Mutations in a nanobody designed against a DUF370 protein

The target was a DUF370 domain-containing protein from Bacillota: MYVHLGETTVVRAENILGIFDLDNTSVSKHTRDFLGRAEKAGQVTNVSYELPRSFIVCVEQGKTRVYISQISTATLKLRAAKALQ

The starting nanobody, numbered sequentially: EVQLVESGGGLVQPGGSLRLSCAASRFTVSSFWMYWVRQAPGKGLEWVSEITPYDGETKYPDSVKGRFTISRDNAKNTLYLQMNSLRPEDTAVYYCAAFGFGPSGGEDELVAYRGQGTLVTVSS

Here is the predicted structure of the unmutated complex.
């Protein structure tokens, strides 16, 4: 089953490893450094250019990818849970 | 090669306690997002705890909050899940999982790992 991450981006629910908060007021230095490194490695997909609220770690055919989405973790976790039923 | 090896599962009575361990090799647990997920028979995956790299912030869903505690021992490179006040609905296969920048050849590549799981059965 597929989970919509915003805009035109969908991922398979079984490929989702985790869904994590990216609220600007709570984002640690380590989280910012992590995302910067993932982007330099070419492993980031920006779902939109709106204010990011979440990042989603996926493993797709043995490759790890991070999606940065404007959709909240609460909404995405709910979508992912329903898709895995 | 990287390995996550879970142990500590078993049969326990309701109200009992277990501590799960996850020994990591070839990466440093304190520099990775580490977490526990579980899958009960016939159900989807449920994230039951996480601990952030370096500063070690923890999060839990309401279903286990107050009963489960995630921790790590950086000297032993091991992740733990202390489970107290166990209930029959906690019966599941528990998986240790991780993502971060590791370990192959020093390259700056995001990687993700999951162990094989350990069965916890809570039953009279």

Every structure and binding outcome described here was computed rather than measured.

The first design combined S30→R in CDR1 with P103→D in CDR3, and predicted affinity increased. Neither position held a lasting contact with the target before or after, while binder W33 lost its packing against target F34 and binder A112 against target L17. The contacts did not explain the gain, and neither mutation could be credited alone. Both were carried forward.

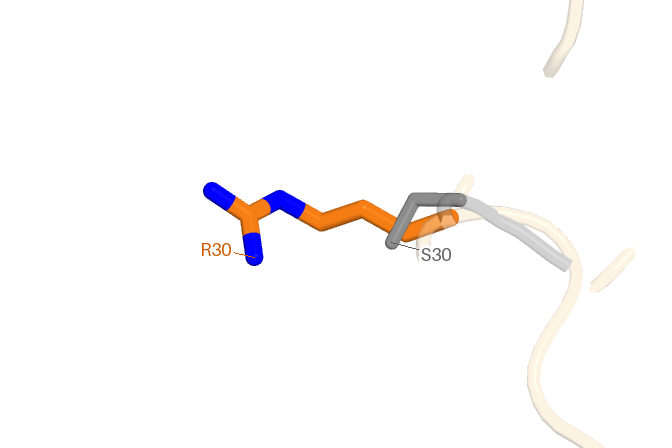
S30→R, with the old side chain gray and the new one orange; target residues, blue in close-ups, are too distant to appear. In every panel, a dashed line is a polar contact in that particular model; only those that persist from model to model count as bonds in the text.

Adding G102→V in CDR3 was predicted to stabilize the complex, and the mutation was kept. Like the glycine, the valine made no persistent target contact, although binder W33 regained its packing against target F34. Valine allows fewer backbone conformations than glycine, so it may have steadied the loop.

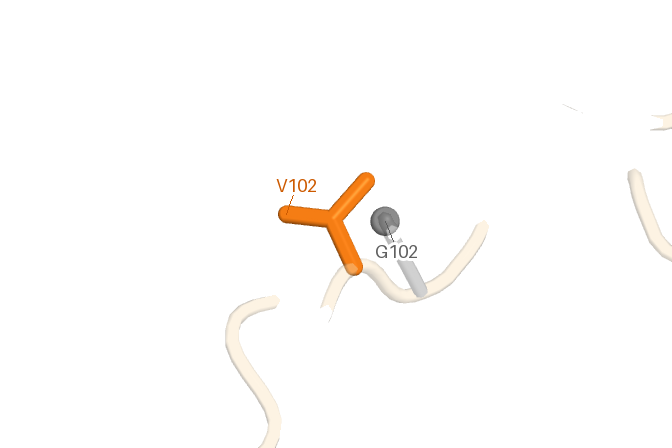
G102→V, with no target residue near enough to show.

With F101→W and V111→K in CDR3, predicted binding was much weaker than for the best design so far. The tryptophan lay against the same helical target residues as the phenylalanine, F34, R37 and A38. The valine had only grazed target T64, and the lysine grazed T64 and G62. Such similar contacts did not reveal which mutation was costly, and both were dropped.

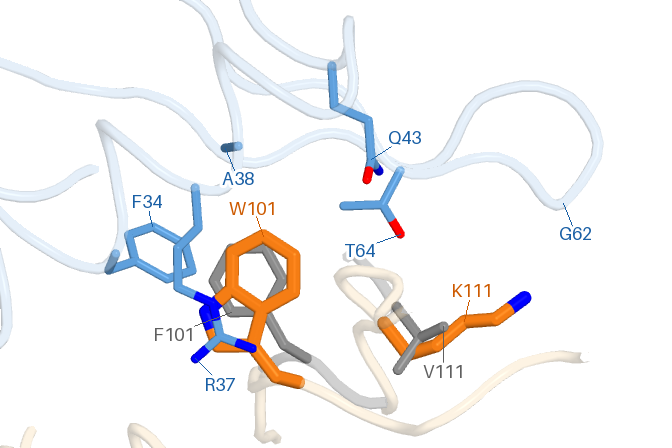
F101→W and V111→K with target F34, R37, A38, Q43, G62 and T64.

A97→V, at the base of CDR3, left predicted affinity about the same. The alanine had no consistent target contact, and the larger valine only just reached target L17, apparently too little to matter. Alanine stayed.

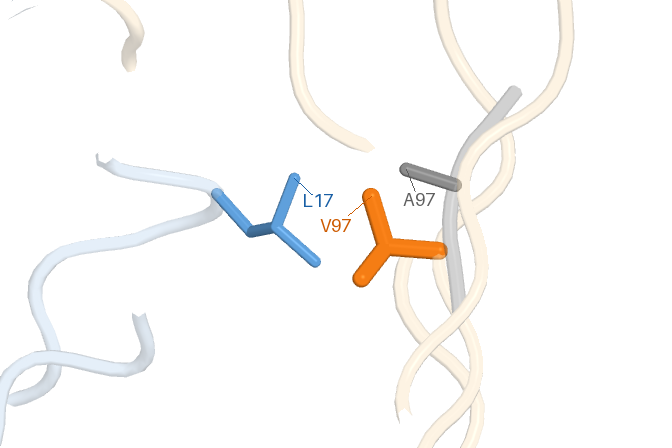
A97→V beside target L17.

Pairing Y54→T in CDR2 with F101→E in CDR3 gave a far poorer predicted binder, which was discarded. The tyrosine had rested against target H30, which the threonine scarcely reached. The glutamate still met target F34 and formed a salt bridge with R37, but gave up the ring's packing against R37 and A38. Binder L110 also lost its backbone hydrogen bond to target Q43. A charge pair may have been a poor substitute for nonpolar packing, though the two mutations were not separated.

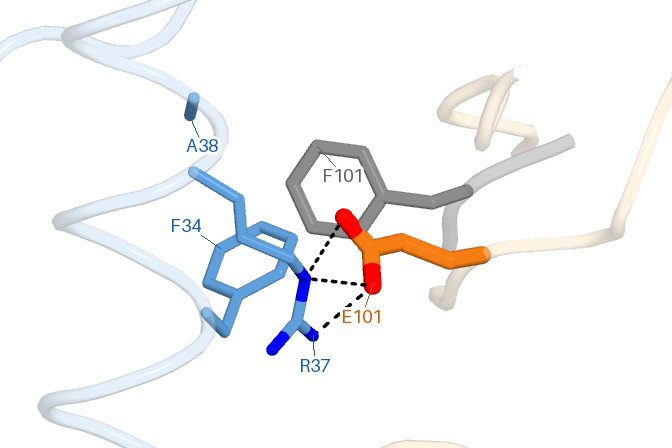
F101→E with target F34, R37 and A38.

Predicted affinity decreased with L110→V in CDR3. The leucine had packed against target F34 and T64 while its backbone hydrogen-bonded to Q43. The valine preserved all of this and added packing against target A38 and Q43, so the contacts offered no clear reason. Its shorter, beta-branched shape may have fitted less well. Leucine was retained.

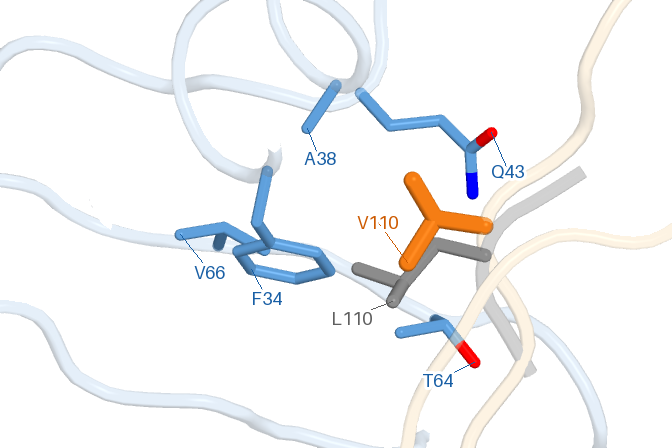
L110→V among target F34, A38, Q43, T64 and V66.

L110→P, at the same position, was predicted to destabilize the complex greatly and was not kept. No reliable bound arrangement emerged, so the new contacts were unknown. Proline lacks an amide hydrogen and restricts the backbone, which could have disrupted both the hydrogen bond to target Q43 and the packing around it.

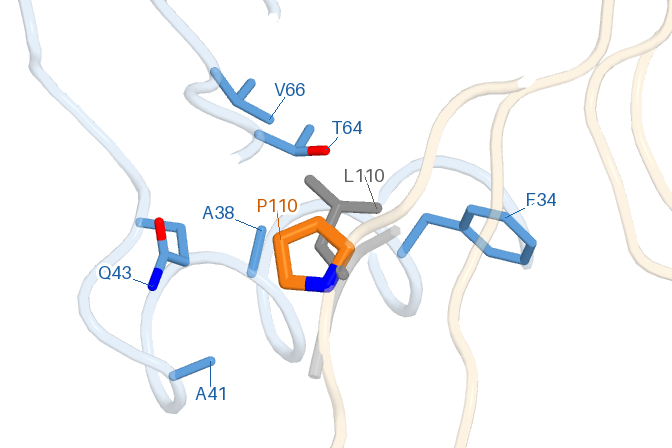
L110→P with target F34, A38, A41, Q43, T64 and V66.

The CDR2 mutation T58→I made little difference to predicted binding and was left out. Neither side chain engaged the target consistently. Elsewhere, binder R114 gained contact with target L17 and binder W33 lost contact with target F34.

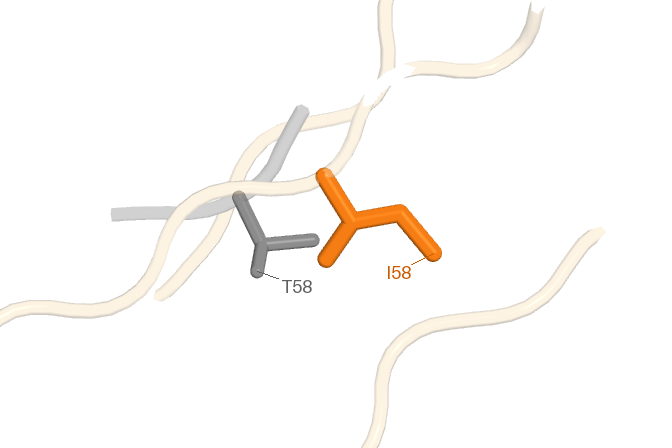
T58→I, with no target residue in range.

F101→Y in CDR3 sharply decreased predicted affinity. The ring still lay against target F34, R37 and A38, and the tyrosine added a hydrogen bond to the A38 backbone. However, binder L110 exchanged its backbone hydrogen bond to target Q43 for simple packing. The site may have had too little room for the hydroxyl, at a cost the new bond did not repay. Phenylalanine stayed.

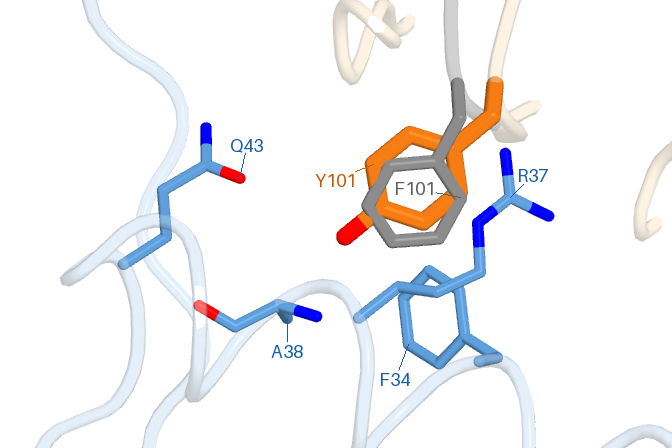
F101→Y with target F34, R37, A38 and Q43.

A design carrying F99→P and D108→G, both in CDR3, was a much poorer predicted binder and was set aside. The phenylalanine had covered a hydrophobic patch of target F20, F34, F55 and V57, and the aspartate had formed a salt bridge with target R37. The mutant could not be placed on the target with confidence. Either lost side chain, or an altered loop shape, might have been responsible.

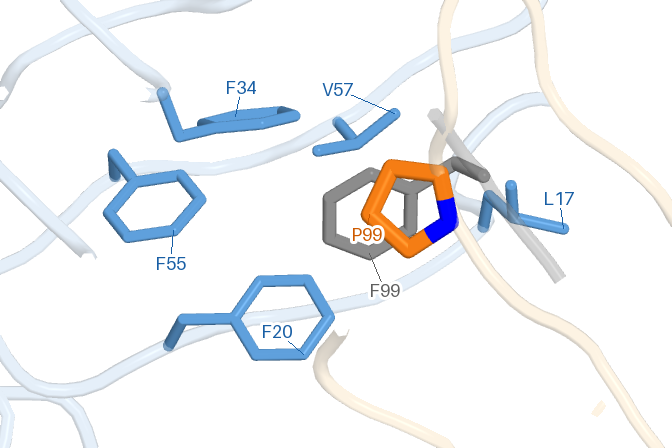
F99→P with target L17, F20, F34, F55 and V57.

Predicted affinity was essentially unchanged by E50→D and Y54→G in CDR2, and neither was adopted. The shorter aspartate only brushed target F20, where the glutamate had packed, and the glycine gave up the tyrosine's contact with target H30. Binder W33 and T52 now met H30, perhaps compensating. Binder Y35 also lost its packing and hydrogen bond with target L17, which suggested that these were dispensable.

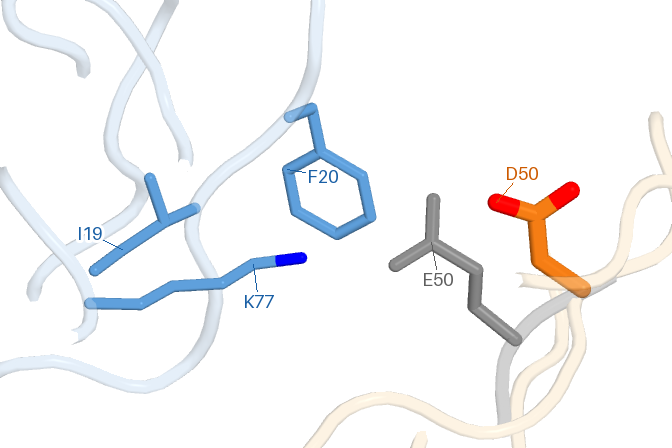
E50→D near target I19, F20 and K77.

Together, Y35→L in CDR1 and L110→Y in CDR3 were predicted to destabilize the complex severely. Binder Y35 had touched target L17 and F20 and hydrogen-bonded to the L17 backbone, whereas leucine reached only F20. The tyrosine at 110 added target Q43 and V66 to its packing partners F34 and T64, but lost the backbone hydrogen bond to Q43. Too little bulk at 35 or too much at 110 could have explained the result. Both were dropped.

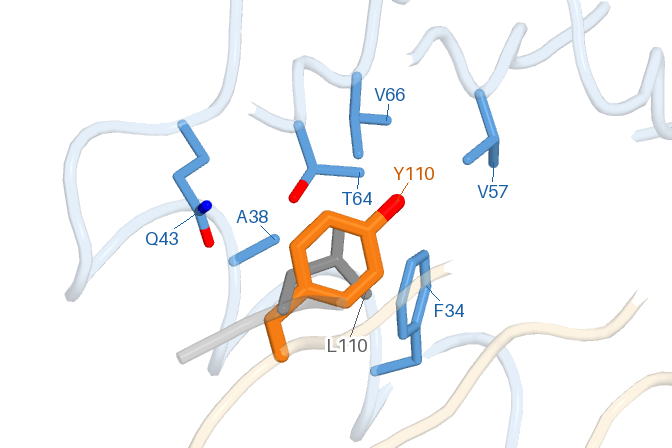
L110→Y with target F34, A38, Q43, V57, T64 and V66.

When F101→Q accompanied L110→Y in CDR3, predicted binding was far weaker, and the pair was rejected. Both original residues had leaned on target F34, but the mutant gave no trustworthy model of the complex. A polar amide and a bulkier ring may have suited that hydrophobic spot poorly, although their separate effects were unknown.

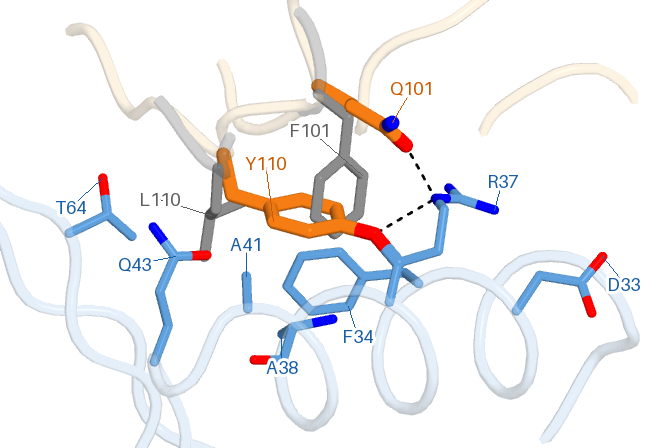
L110→Y and F101→Q with target residues including F34, R37, A38, Q43 and T64.

F101→W on its own produced a large decrease in predicted affinity and was not kept. The indole maintained the contacts with target F34, R37 and A38 and extended to A41, so lost contacts were not the explanation. As with tyrosine, a side chain larger than phenylalanine seemed to fit poorly against this helix. This mutation could have accounted for the earlier loss alongside V111→K.

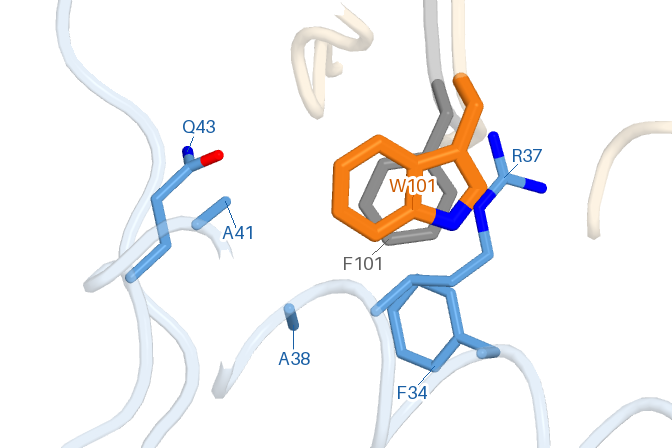
F101→W with target F34, R37, A38, A41 and Q43.

E109→Y in CDR3 made a poorer predicted binder than the best design so far. Glutamate and tyrosine each only skimmed target Q43, leaving the loss unexplained by contacts. The glutamate remained.

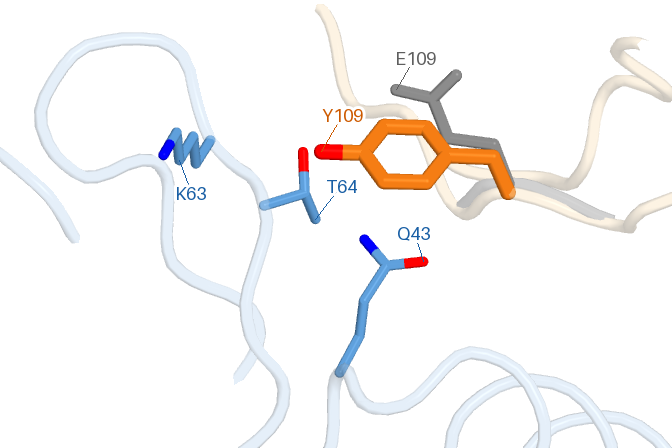
E109→Y near target Q43, K63 and T64.

After F99→N in CDR3, predicted binding was about as strong as before. The asparagine held on to target F34 and V57 but no longer reached F20 or F55, while binder W33 picked up target H30. Despite its broad hydrophobic contacts, the ring at 99 appeared not to be essential. The mutation was not carried forward.

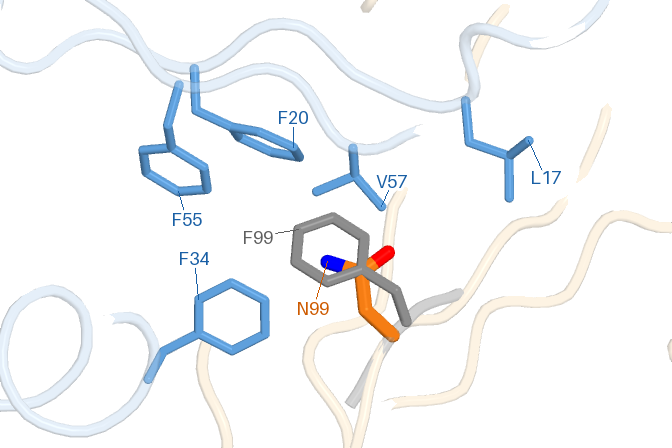
F99→N with target L17, F20, F34, F55 and V57.

Predicted affinity decreased steeply with F99→L and L110→P in CDR3, and both were discarded. The binding mode was too uncertain to show what replaced the original packing around target F34. Since L110→P had done similar damage alone and position 99 had tolerated asparagine, the proline was the likelier cause.

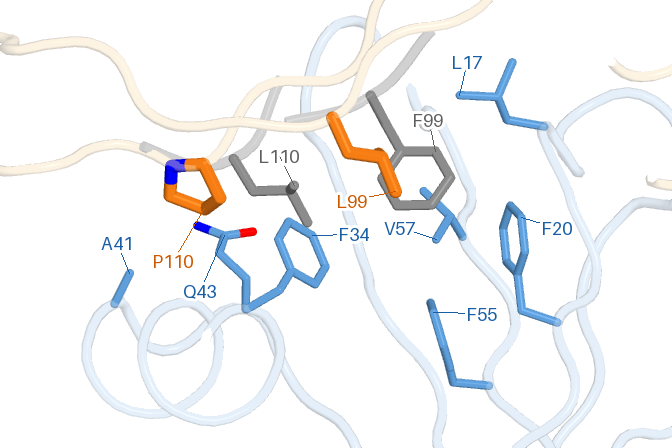
F99→L and L110→P with target residues including F20, F34, Q43, F55 and V57.

Y35→F in CDR1 yielded a better predicted binder and was kept. Removing the hydroxyl ended the hydrogen bond to the backbone of target L17, but the ring stayed against L17 and F20 and now also met G18. Binder A97 gained packing against target L17, as did framework residue L45 against target L84. A wholly nonpolar ring probably settled more closely onto this strand, without the cost of burying a hydroxyl.

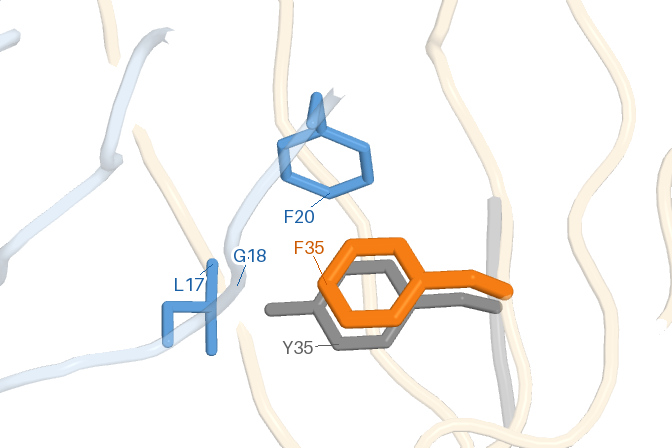
Y35→F with target L17, G18 and F20.

Combining F101→W with E109→K in CDR3 made predicted binding much weaker, so neither was retained. The tryptophan again added target A41 to F34, R37 and A38, while the lysine lost the glutamate's faint contact with target Q43. The backbone hydrogen bond from binder A112 to target T64 also disappeared. Tryptophan alone had already caused a large loss, so the lysine's share was unclear.

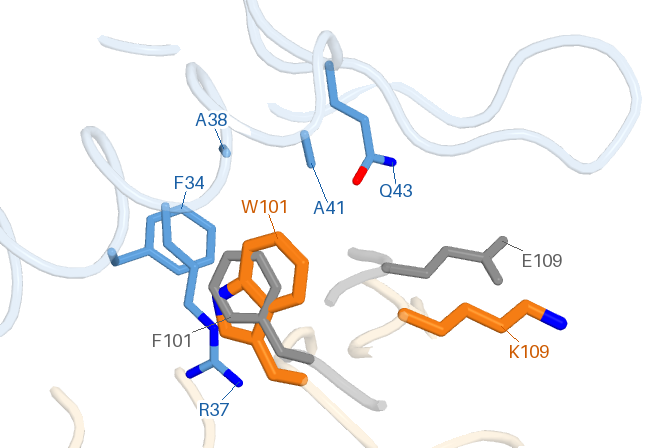
F101→W and E109→K with target F34, R37, A38, A41 and Q43.

The best design overall carried S30→R, Y35→F, G102→V and P103→D. Its interface was modelled with confidence, and its predicted binding was far stronger than that of the starting nanobody.

Its sequence was: EVQLVESGGGLVQPGGSLRLSCAASRFTVRSFWMFWVRQAPGKGLEWVSEITPYDGETKYPDSVKGRFTISRDNAKNTLYLQMNSLRPEDTAVYYCAAFGFVDSGGEDELVAYRGQGTLVTVSS

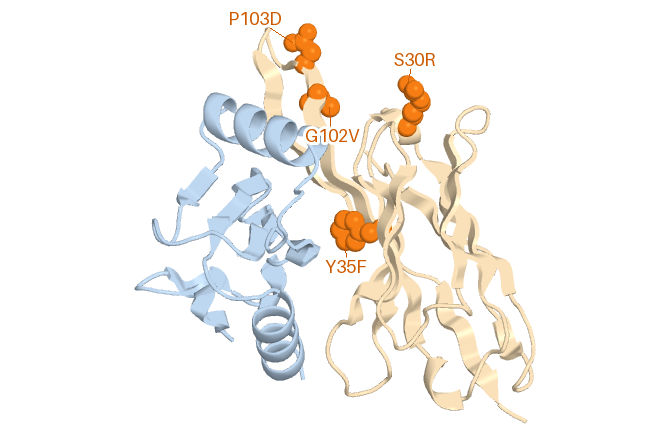
The final complex, with the target pale blue, the binder pale orange and the side chains that differ from the start as orange spheres.

The predictions favored a binder that covered the target's hydrophobic strands and neighboring helix with well-fitted, largely nonpolar side chains. Binder W33, F35 and W47 lay across target L17 to F20, and phenylalanine was preferred to tyrosine at 35. Around target F34, the preferred binder residues were phenylalanine at 101 and leucine at 110. Polar contacts came from binder D108, paired with target R37, and from the backbones of binder L110 and A112, bonded to target Q43 and T64. Valine at 102 and the R30 and D103 pair helped without lasting target contact, while asparagine at 99 and smaller residues at 50 and 54 were tolerated. The predictions argued against tyrosine or tryptophan at 101, valine or proline at 110, and tyrosine at 109. Glutamate or glutamine at 101 and tyrosine at 110 also looked unfavorable, though these were tested only alongside other mutations.